# Antibody Fv mutations at the surface of a biotin attachment protein

The target was a biotin attachment protein from Thermoprotei, possibly a single domain of it. The site combined strands and loops, with hydrophobic side chains, acidic groups and accessible backbone.

Target sequence: MIREIVVPKDLWPRRGDWRGKIINIYVSEGDKVSSGDQLFEIEIEKAVLVIESEHNGVIKKILVKPGDDVRPGDPVMIIETSDD

Starting Fv: VH: QVQLPESGPRLVKPSETLSLTCSVSGESMSRSRNYWTWIRQHPGKGLEWIGNINQLERANYSPSLKTRLTISIDTSKNQFYLRLNSATAADTAVYYCARIAYREIEEGRYASSIDVWGQGTTVTVSS VL: DIVMTQSPLSLPVTPGEPASISCRSSQSLVNSNGDSLLDWYLQKPGQSPQLLIYLASRRYSGVPDRFSGSGSGTYFTLKISRVEAEDVGVYYCMQGKRAKRTFGQGTKVEIK

Modelled complex:
Amino acid sequence: MIREIVVPKDLWPRRGDWRGKIINIYVSEGDKVSSGDQLFEIEIEKAVLVIESEHNGVIKKILVKPGDDVRPGDPVMIIETSDD
Amino acid sequence: QVQLPESGPRLVKPSETLSLTCSVSGESMSRSRNYWTWIRQHPGKGLEWIGNINQLERANYSPSLKTRLTISIDTSKNQFYLRLNSATAADTAVYYCARIAYREIEEGRYASSIDVWGQGTTVTVSS
Amino acid sequence: DIVMTQSPLSLPVTPGEPASISCRSSQSLVNSNGDSLLDWYLQKPGQSPQLLIYLASRRYSGVPDRFSGSGSGTYFTLKISRVEAEDVGVYYCMQGKRAKRTFGQGTKVEIK
């Protein structure tokens, strides 16, 4: 199943109008990942947060690069999932 | 200048909890892009990363220690803590606190290196 | 886990001569920018470790230019062009590709 991996909307306990910045991306297109694997880091108001995969699958496309500004719900990657 | 002195008991009995405090001076933990890190070094051996935590209490743990390990932070005291339950002789080591700092060195390029280390404290687990 | 393997583990040196230490990772350390997330640290006798090189080849502030790092992907080298007595200690490579950091076993550099 093809899914978007997005910037989590509930990661920060404040209103969903916050902005973040991509710091690091741990994976490349074609990489196999498991649920719980680290995918990327974002900085939100000086806090660095590691974002993990919710699914098993293969990274099909990376839509962002380090330094990019992002908002809650923005697509970061495309994953082809193998779990249900 | 940022300094990371470690403190806590130097002798721990087997099966008890190994507890250490790192007191951060020279910067506020609540306003920094850092992971506050514990690293240990067994006698005559190399360095082992234990885990870290940020100001939002997001922690990462070494898988081999995770079931016994808690790292916590108190930003109002500018301190972070190590708790390692059920200590054994294998936990005898020099324990360092350390700072992993996220630095933008150019637009869109980041380094996340250990740029500050504490002086280390020896903890012995023995009867 | 990303396993880091150093060679040699012991390196006796004569002052004034070059020294070279290698580090190999079990996985590529390259990020999406093409940077290799590899650090080098020196632990002098009786001291805490200190950062020497980051991003495989960049010298940290205050590190003498006789230290240089090179390599990319899975194989990296630290070179000391002319060893000085103050350069003795244990050298460690470390990967920063994962939130869980892992170190090489260390290379002990000592005067022979």

Binder residues are marked HC (heavy chain) or LC (light chain) and numbered sequentially along each chain; unmarked residues belong to the target. Each design was built on and compared with the baseline, the best design up to that point. All structures and outcomes were computed, and none was tested experimentally.

## 1. HC Asn60 to Lys and LC Ala99 to Arg

HC Asn60 (CDR-H2) grazed Gln38, to which LC Ala99 (CDR-L3) hydrogen-bonded through its backbone. The variant was predicted to outperform the starting Fv and became the baseline. HC Lys60 formed a salt bridge with Glu52, and LC Arg99 packed against Gln38 and Val50. Long, basic side chains probably suited this acidic patch, although their contributions were not separated.

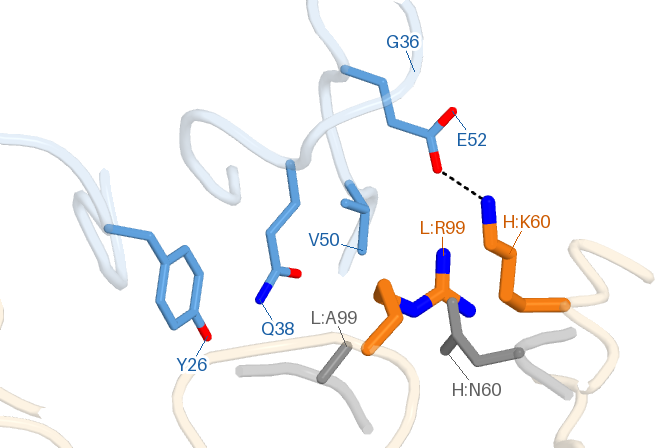
HC Asn60 to Lys and LC Ala99 to Arg (old side chains gray, new orange), with the target's Gln38, Val50 and Glu52 in blue. Each close-up shows one of several predicted models, with close polar atoms joined by dashes; the text counts only contacts that most of the models share.

## 2. HC Asn54 to Tyr and HC Tyr110 to Thr

HC Asn54 (CDR-H2) hydrogen-bonded to the Val48 backbone, and HC Tyr110 (CDR-H3) rested on Ile23. The double mutant was expected to bind far less avidly than the baseline and was discarded. It could not be placed reliably on the target. A bulky ring may have disrupted the Val48 bond, but either mutation could have been responsible.

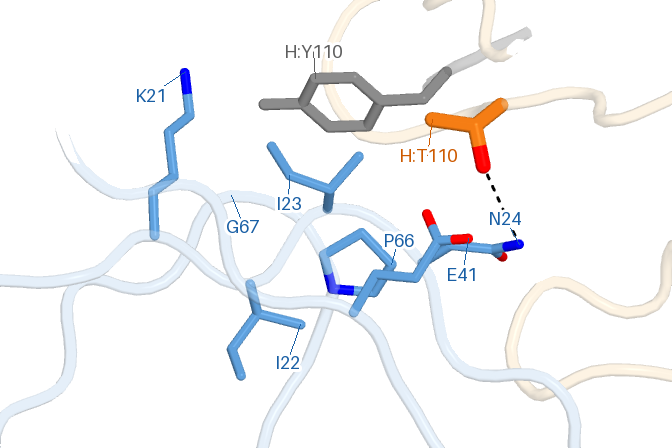
HC Tyr110 to Thr, with Ile23, Asn24 and Glu41.

## 3. HC Tyr35 to Leu

HC Tyr35 (CDR-H1) lay against Val48 and hydrogen-bonded to its backbone. Predicted binding weakened, so the tyrosine stayed. HC Leu35 scarcely reached Val48, and LC Arg99 lost its packing with Gln38 and Val50. Leucine probably lacked both the length and the hydroxyl needed here.

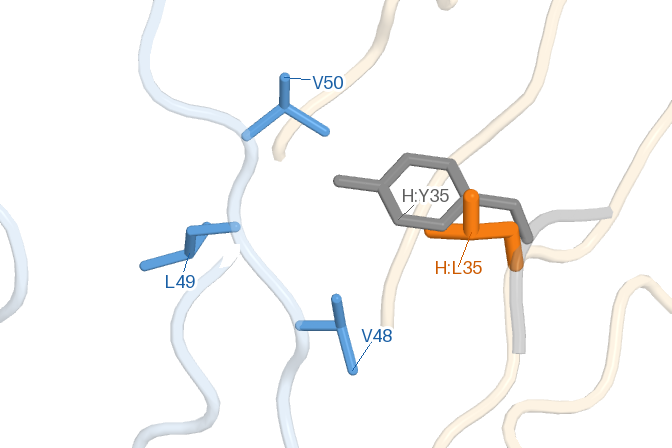
HC Tyr35 to Leu, with Val48, Leu49 and Val50.

## 4. HC Arg58 to Tyr

HC Arg58 (CDR-H2) hydrogen-bonded to the Leu11 backbone and packed against Leu49. The variant performed worse than the baseline in the prediction and was dropped. HC Tyr58 kept the Leu49 contact but bonded to the Val50 backbone instead. Arginine's reach to the Leu11 loop, or its charge, was apparently worth more.

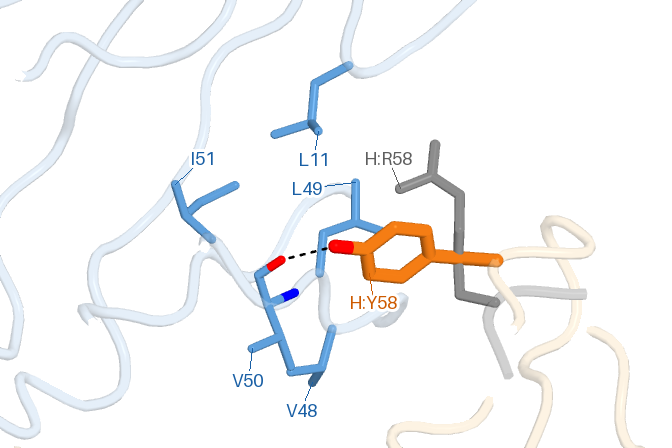
HC Arg58 to Tyr, with Leu11, Leu49 and Val50.

## 5. HC Arg31 to Lys and HC Arg33 to Lys

In CDR-H1, HC Arg31 brushed Glu45 and Lys46. HC Arg33 formed a salt bridge with Glu43, packed against Glu43, Lys46 and Val48, and shared a backbone hydrogen bond with the like-charged Lys46. The variant was expected to bind less avidly and was rejected. HC Lys33 kept the salt bridge but lost the Lys46 contacts, while HC Lys31 remained peripheral. Preserving charge was not enough, perhaps because arginine's broad, flat end fitted better.

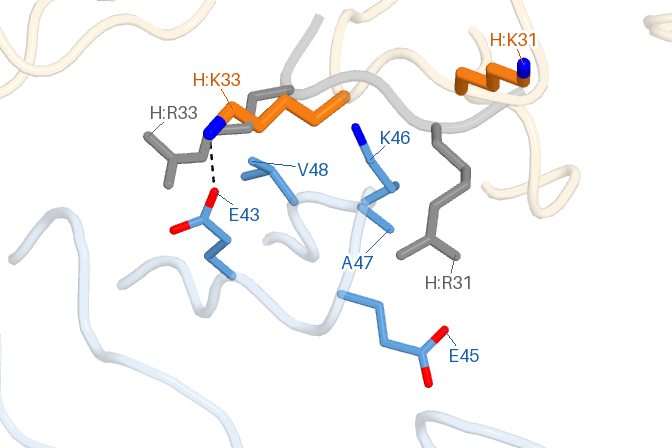
HC Arg31 to Lys and HC Arg33 to Lys, with Glu43, Lys46 and Val48.

## 6. HC Gln55 to Leu and LC Ser32 to Thr

HC Gln55 (CDR-H2) touched Ala47. LC Ser32 (CDR-L1) packed against Ile25 and bonded to its backbone through both main chain and hydroxyl. Computed binding fell sharply, and neither mutation was kept. HC Leu55 still touched Ala47, and LC Thr32 lost the hydroxyl bond but reached Pro66. HC Arg58 also lost its packing against Leu49. These modest shifts did not explain so large a decline.

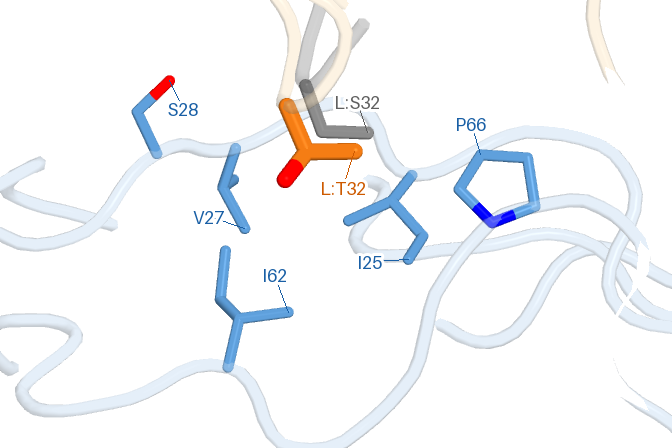
LC Ser32 to Thr, with Ile25, Val27 and Pro66.

## 7. HC Tyr35 to Leu and LC Arg98 to Met

HC Tyr35 held Val48 by packing and a hydrogen bond, whereas LC Arg98 (CDR-L3) only skimmed Gln38. The pair was predicted to perform worse than the baseline and was set aside. HC Leu35 again lost the bond, and LC Met98 lay loosely near Asp37 and Gln38. Given design 3, the leucine alone could have accounted for the decline.

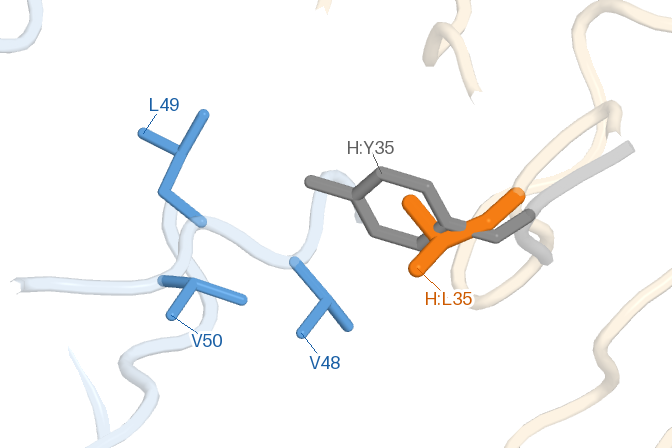
HC Tyr35 to Leu, with Val48, Leu49 and Val50.

## 8. LC Ser32 to Asn

LC Ser32 made its packing contact and both hydrogen bonds with Ile25. The mutant was expected to bind more avidly and became the baseline. LC Asn32 kept the packing and main-chain bond, while its side chain bonded to the Val27 backbone instead. The longer amide probably reached a better-placed partner in this loop.

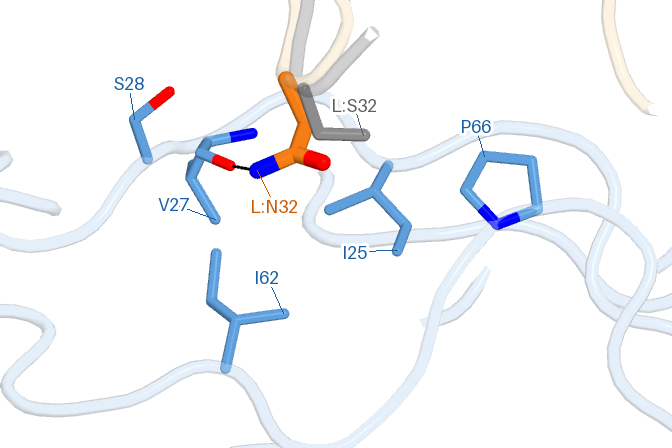
LC Ser32 to Asn, with Ile25, Val27 and Ser28.

## 9. HC Leu56 to Ile and HC Tyr110 to Arg

HC Leu56 (CDR-H2) packed against Trp12 and Ala47, and HC Tyr110 against Ile23. Modelled binding weakened, and the baseline stood. HC Ile56 exchanged Trp12 for Leu49. HC Arg110 left Ile23, gaining a salt bridge with Glu43 and a backbone bond to Asn24, while HC Arg33 lost its Val48 packing and Lys46 bond. The new polar contacts apparently failed to repay the lost packing.

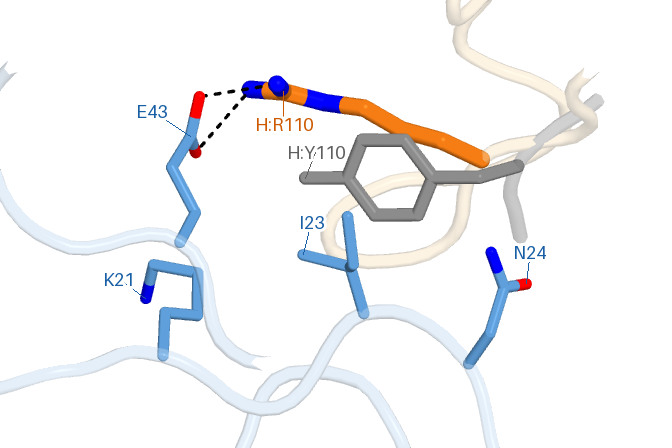
HC Tyr110 to Arg, with Ile23, Asn24 and Glu43.

## 10. HC Tyr35 to Val

HC Tyr35 still engaged both the side chain and backbone of Val48. The variant was predicted to fare worse than the baseline and was discarded. HC Val35 made no stable target contact, and HC Arg33 lost packing against Glu43 and Lys46. Like leucine, valine seemed too short and offered no hydrogen-bond donor in its side chain.

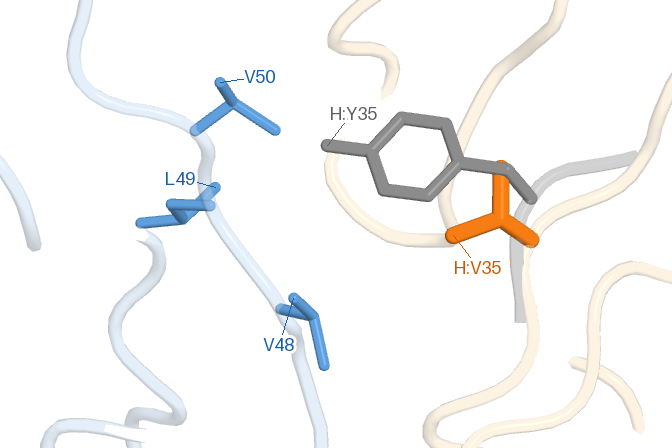
HC Tyr35 to Val, with Val48, Leu49 and Val50.

## 11. LC Arg98 to His

LC Arg98 lightly touched Asp37 and Gln38. The mutant was expected to bind about as avidly as the baseline, which was retained. LC His98 touched the same residues just as lightly, suggesting that this position contributed little in that pose.

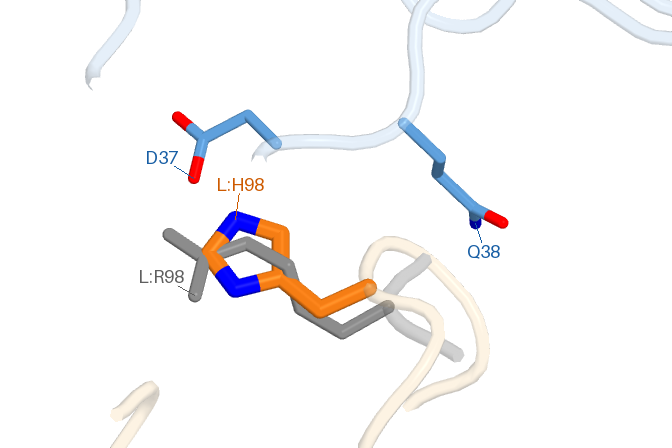
LC Arg98 to His, with Asp37 and Gln38.

## 12. HC Tyr110 to Trp and LC Asn32 to Met

HC Tyr110 rested on Ile23, and LC Asn32 engaged Ile25 and the Val27 backbone. Predicted binding strengthened, and both mutations entered the baseline. HC Trp110 stayed on Ile23. LC Met32 gave up the Val27 bond but kept its hold on Ile25 and extended to Ile62 and Lys65. LC Arg98 also gained a salt bridge with Asp37. Broader nonpolar packing was a plausible cause, though neither mutation was tried alone.

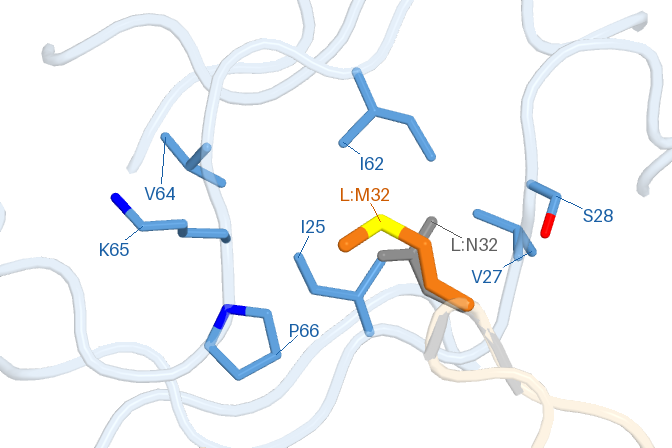
LC Asn32 to Met, with Ile25, Ile62 and Lys65.

## 13. HC Arg31 to Glu and LC Met32 to Tyr

HC Arg31 grazed Lys46, and LC Met32 packed against Ile25, Ile62 and Lys65. The variant performed on par with the baseline in the prediction and was not adopted. HC Glu31 remained marginal despite its reversed charge. LC Tyr32 exchanged Lys65 for Pro66 and kept the Ile25 backbone bond, suggesting that either large side chain could cover this patch.

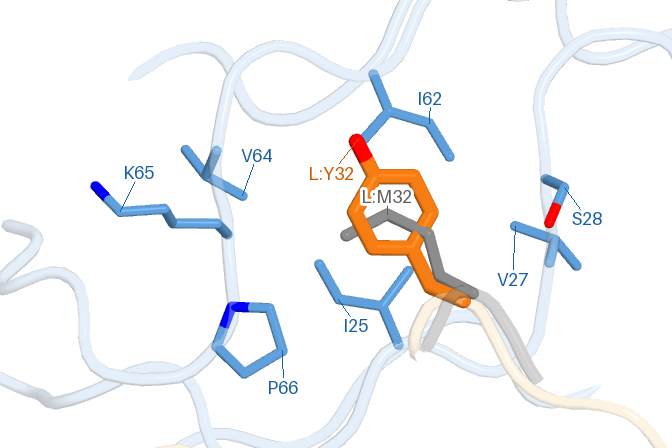
LC Met32 to Tyr, with Ile25, Ile62 and Pro66.

## 14. LC Met32 to Tyr and LC Arg98 to Lys

LC Met32 covered the Ile25 patch, and LC Arg98 paired with Asp37. This design was expected to bind about as avidly as the baseline, which remained unchanged. LC Tyr32 packed as in design 13, and LC Lys98 preserved the salt bridge. Both replacements appeared to do the same work as the originals.

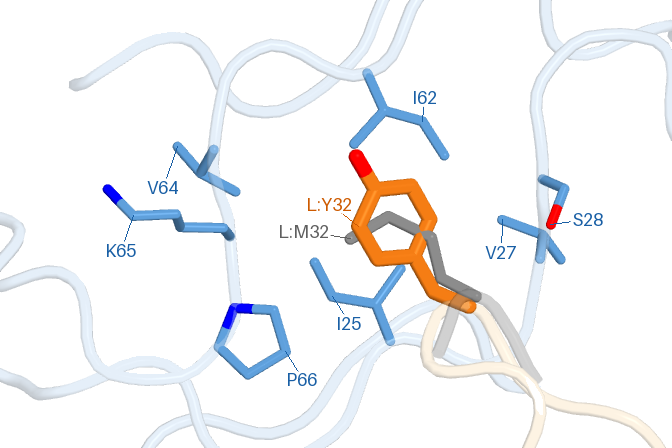
LC Met32 to Tyr, with Ile25, Ile62 and Pro66.

## 15. HC Trp110 to Thr and LC Asn31 to Phe

HC Trp110 packed against Ile23, while LC Asn31 (CDR-L1) skirted Asn24, Ile25, Tyr26 and Ser28. Computed binding declined, and the pair was rejected. HC Thr110 kept Ile23 and added a backbone bond to Asn24. LC Phe31 packed against Asn24 and Tyr26, but LC Met32 lost its Ile25 backbone bond and its Ile62 and Lys65 contacts. The phenyl ring may have displaced its neighbour, although losing the tryptophan could also have mattered.

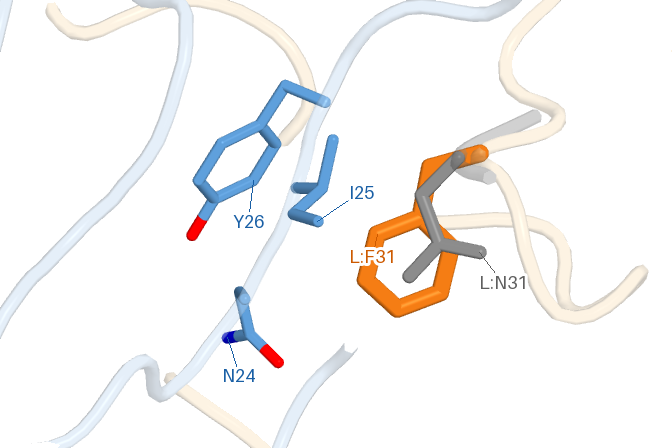
LC Asn31 to Phe, with Asn24, Ile25 and Tyr26.

## 16. LC Gly96 to Ser

LC Gly96 (CDR-L3) made glancing contact with Tyr26 and Gln38. The variant was predicted to match the baseline and was not carried forward. LC Ser96 bonded to Gln38 through its backbone, and LC Lys97 bonded to the Tyr26 backbone. Why these additions brought no clear gain was not evident.

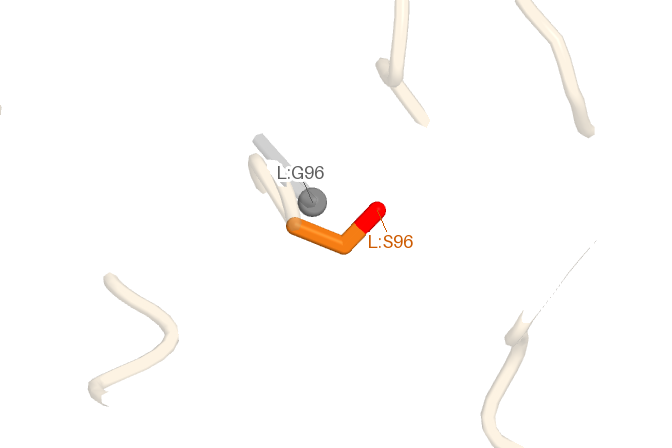
LC Gly96 to Ser, with no target residue close enough to be drawn.

## Final design and what the predictions favored

Design 12 was the best overall, carrying HC Lys60, HC Trp110, LC Met32 and LC Arg99. It was predicted to bind far better than the starting Fv, with a confidently modelled interface.

Final Fv: VH: QVQLPESGPRLVKPSETLSLTCSVSGESMSRSRNYWTWIRQHPGKGLEWIGNINQLERAKYSPSLKTRLTISIDTSKNQFYLRLNSATAADTAVYYCARIAYREIEEGRWASSIDVWGQGTTVTVSS VL: DIVMTQSPLSLPVTPGEPASISCRSSQSLVNMNGDSLLDWYLQKPGQSPQLLIYLASRRYSGVPDRFSGSGSGTYFTLKISRVEAEDVGVYYCMQGKRRKRTFGQGTKVEIK

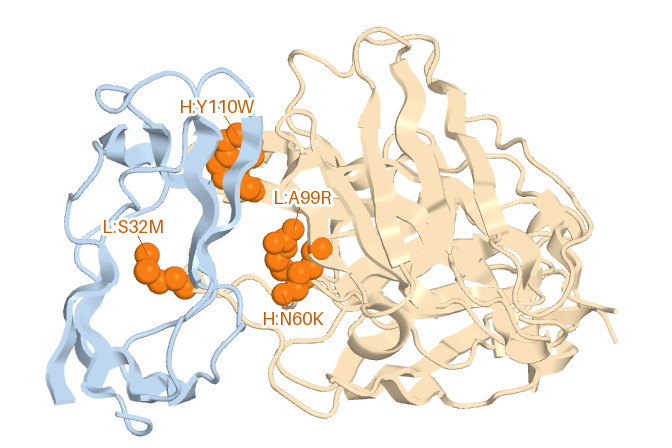
The final complex, with the target pale blue, the binder pale orange and side chains that differ from the start as orange spheres.

The predictions favored a binder that gripped the Val48 strand, with HC Tyr35 and HC Asn54 bonding to its backbone and HC Tyr102 packing against Val48 while bonding to Glu41. Basic residues met the target's acids: HC Arg33 at Glu43, HC Lys60 and LC Arg99 at Glu52, and arginine or lysine at LC 98 for Asp37. HC Arg58 reached the Leu11 backbone. Nonpolar patches were best served by HC Leu56 at Trp12, an aromatic at HC 110 over Ile23, and methionine or tyrosine at LC 32 over Ile25 and Ile62.

The clearest changes to avoid were shorter aliphatic residues at HC 35 and tyrosine at HC 58. Paired mutations also cautioned against bulky rings at HC 54 or LC 31, lysine at HC 33, threonine or arginine at HC 110, and HC Leu55 with LC Thr32. New contacts generally did not help the predictions when they displaced established ones.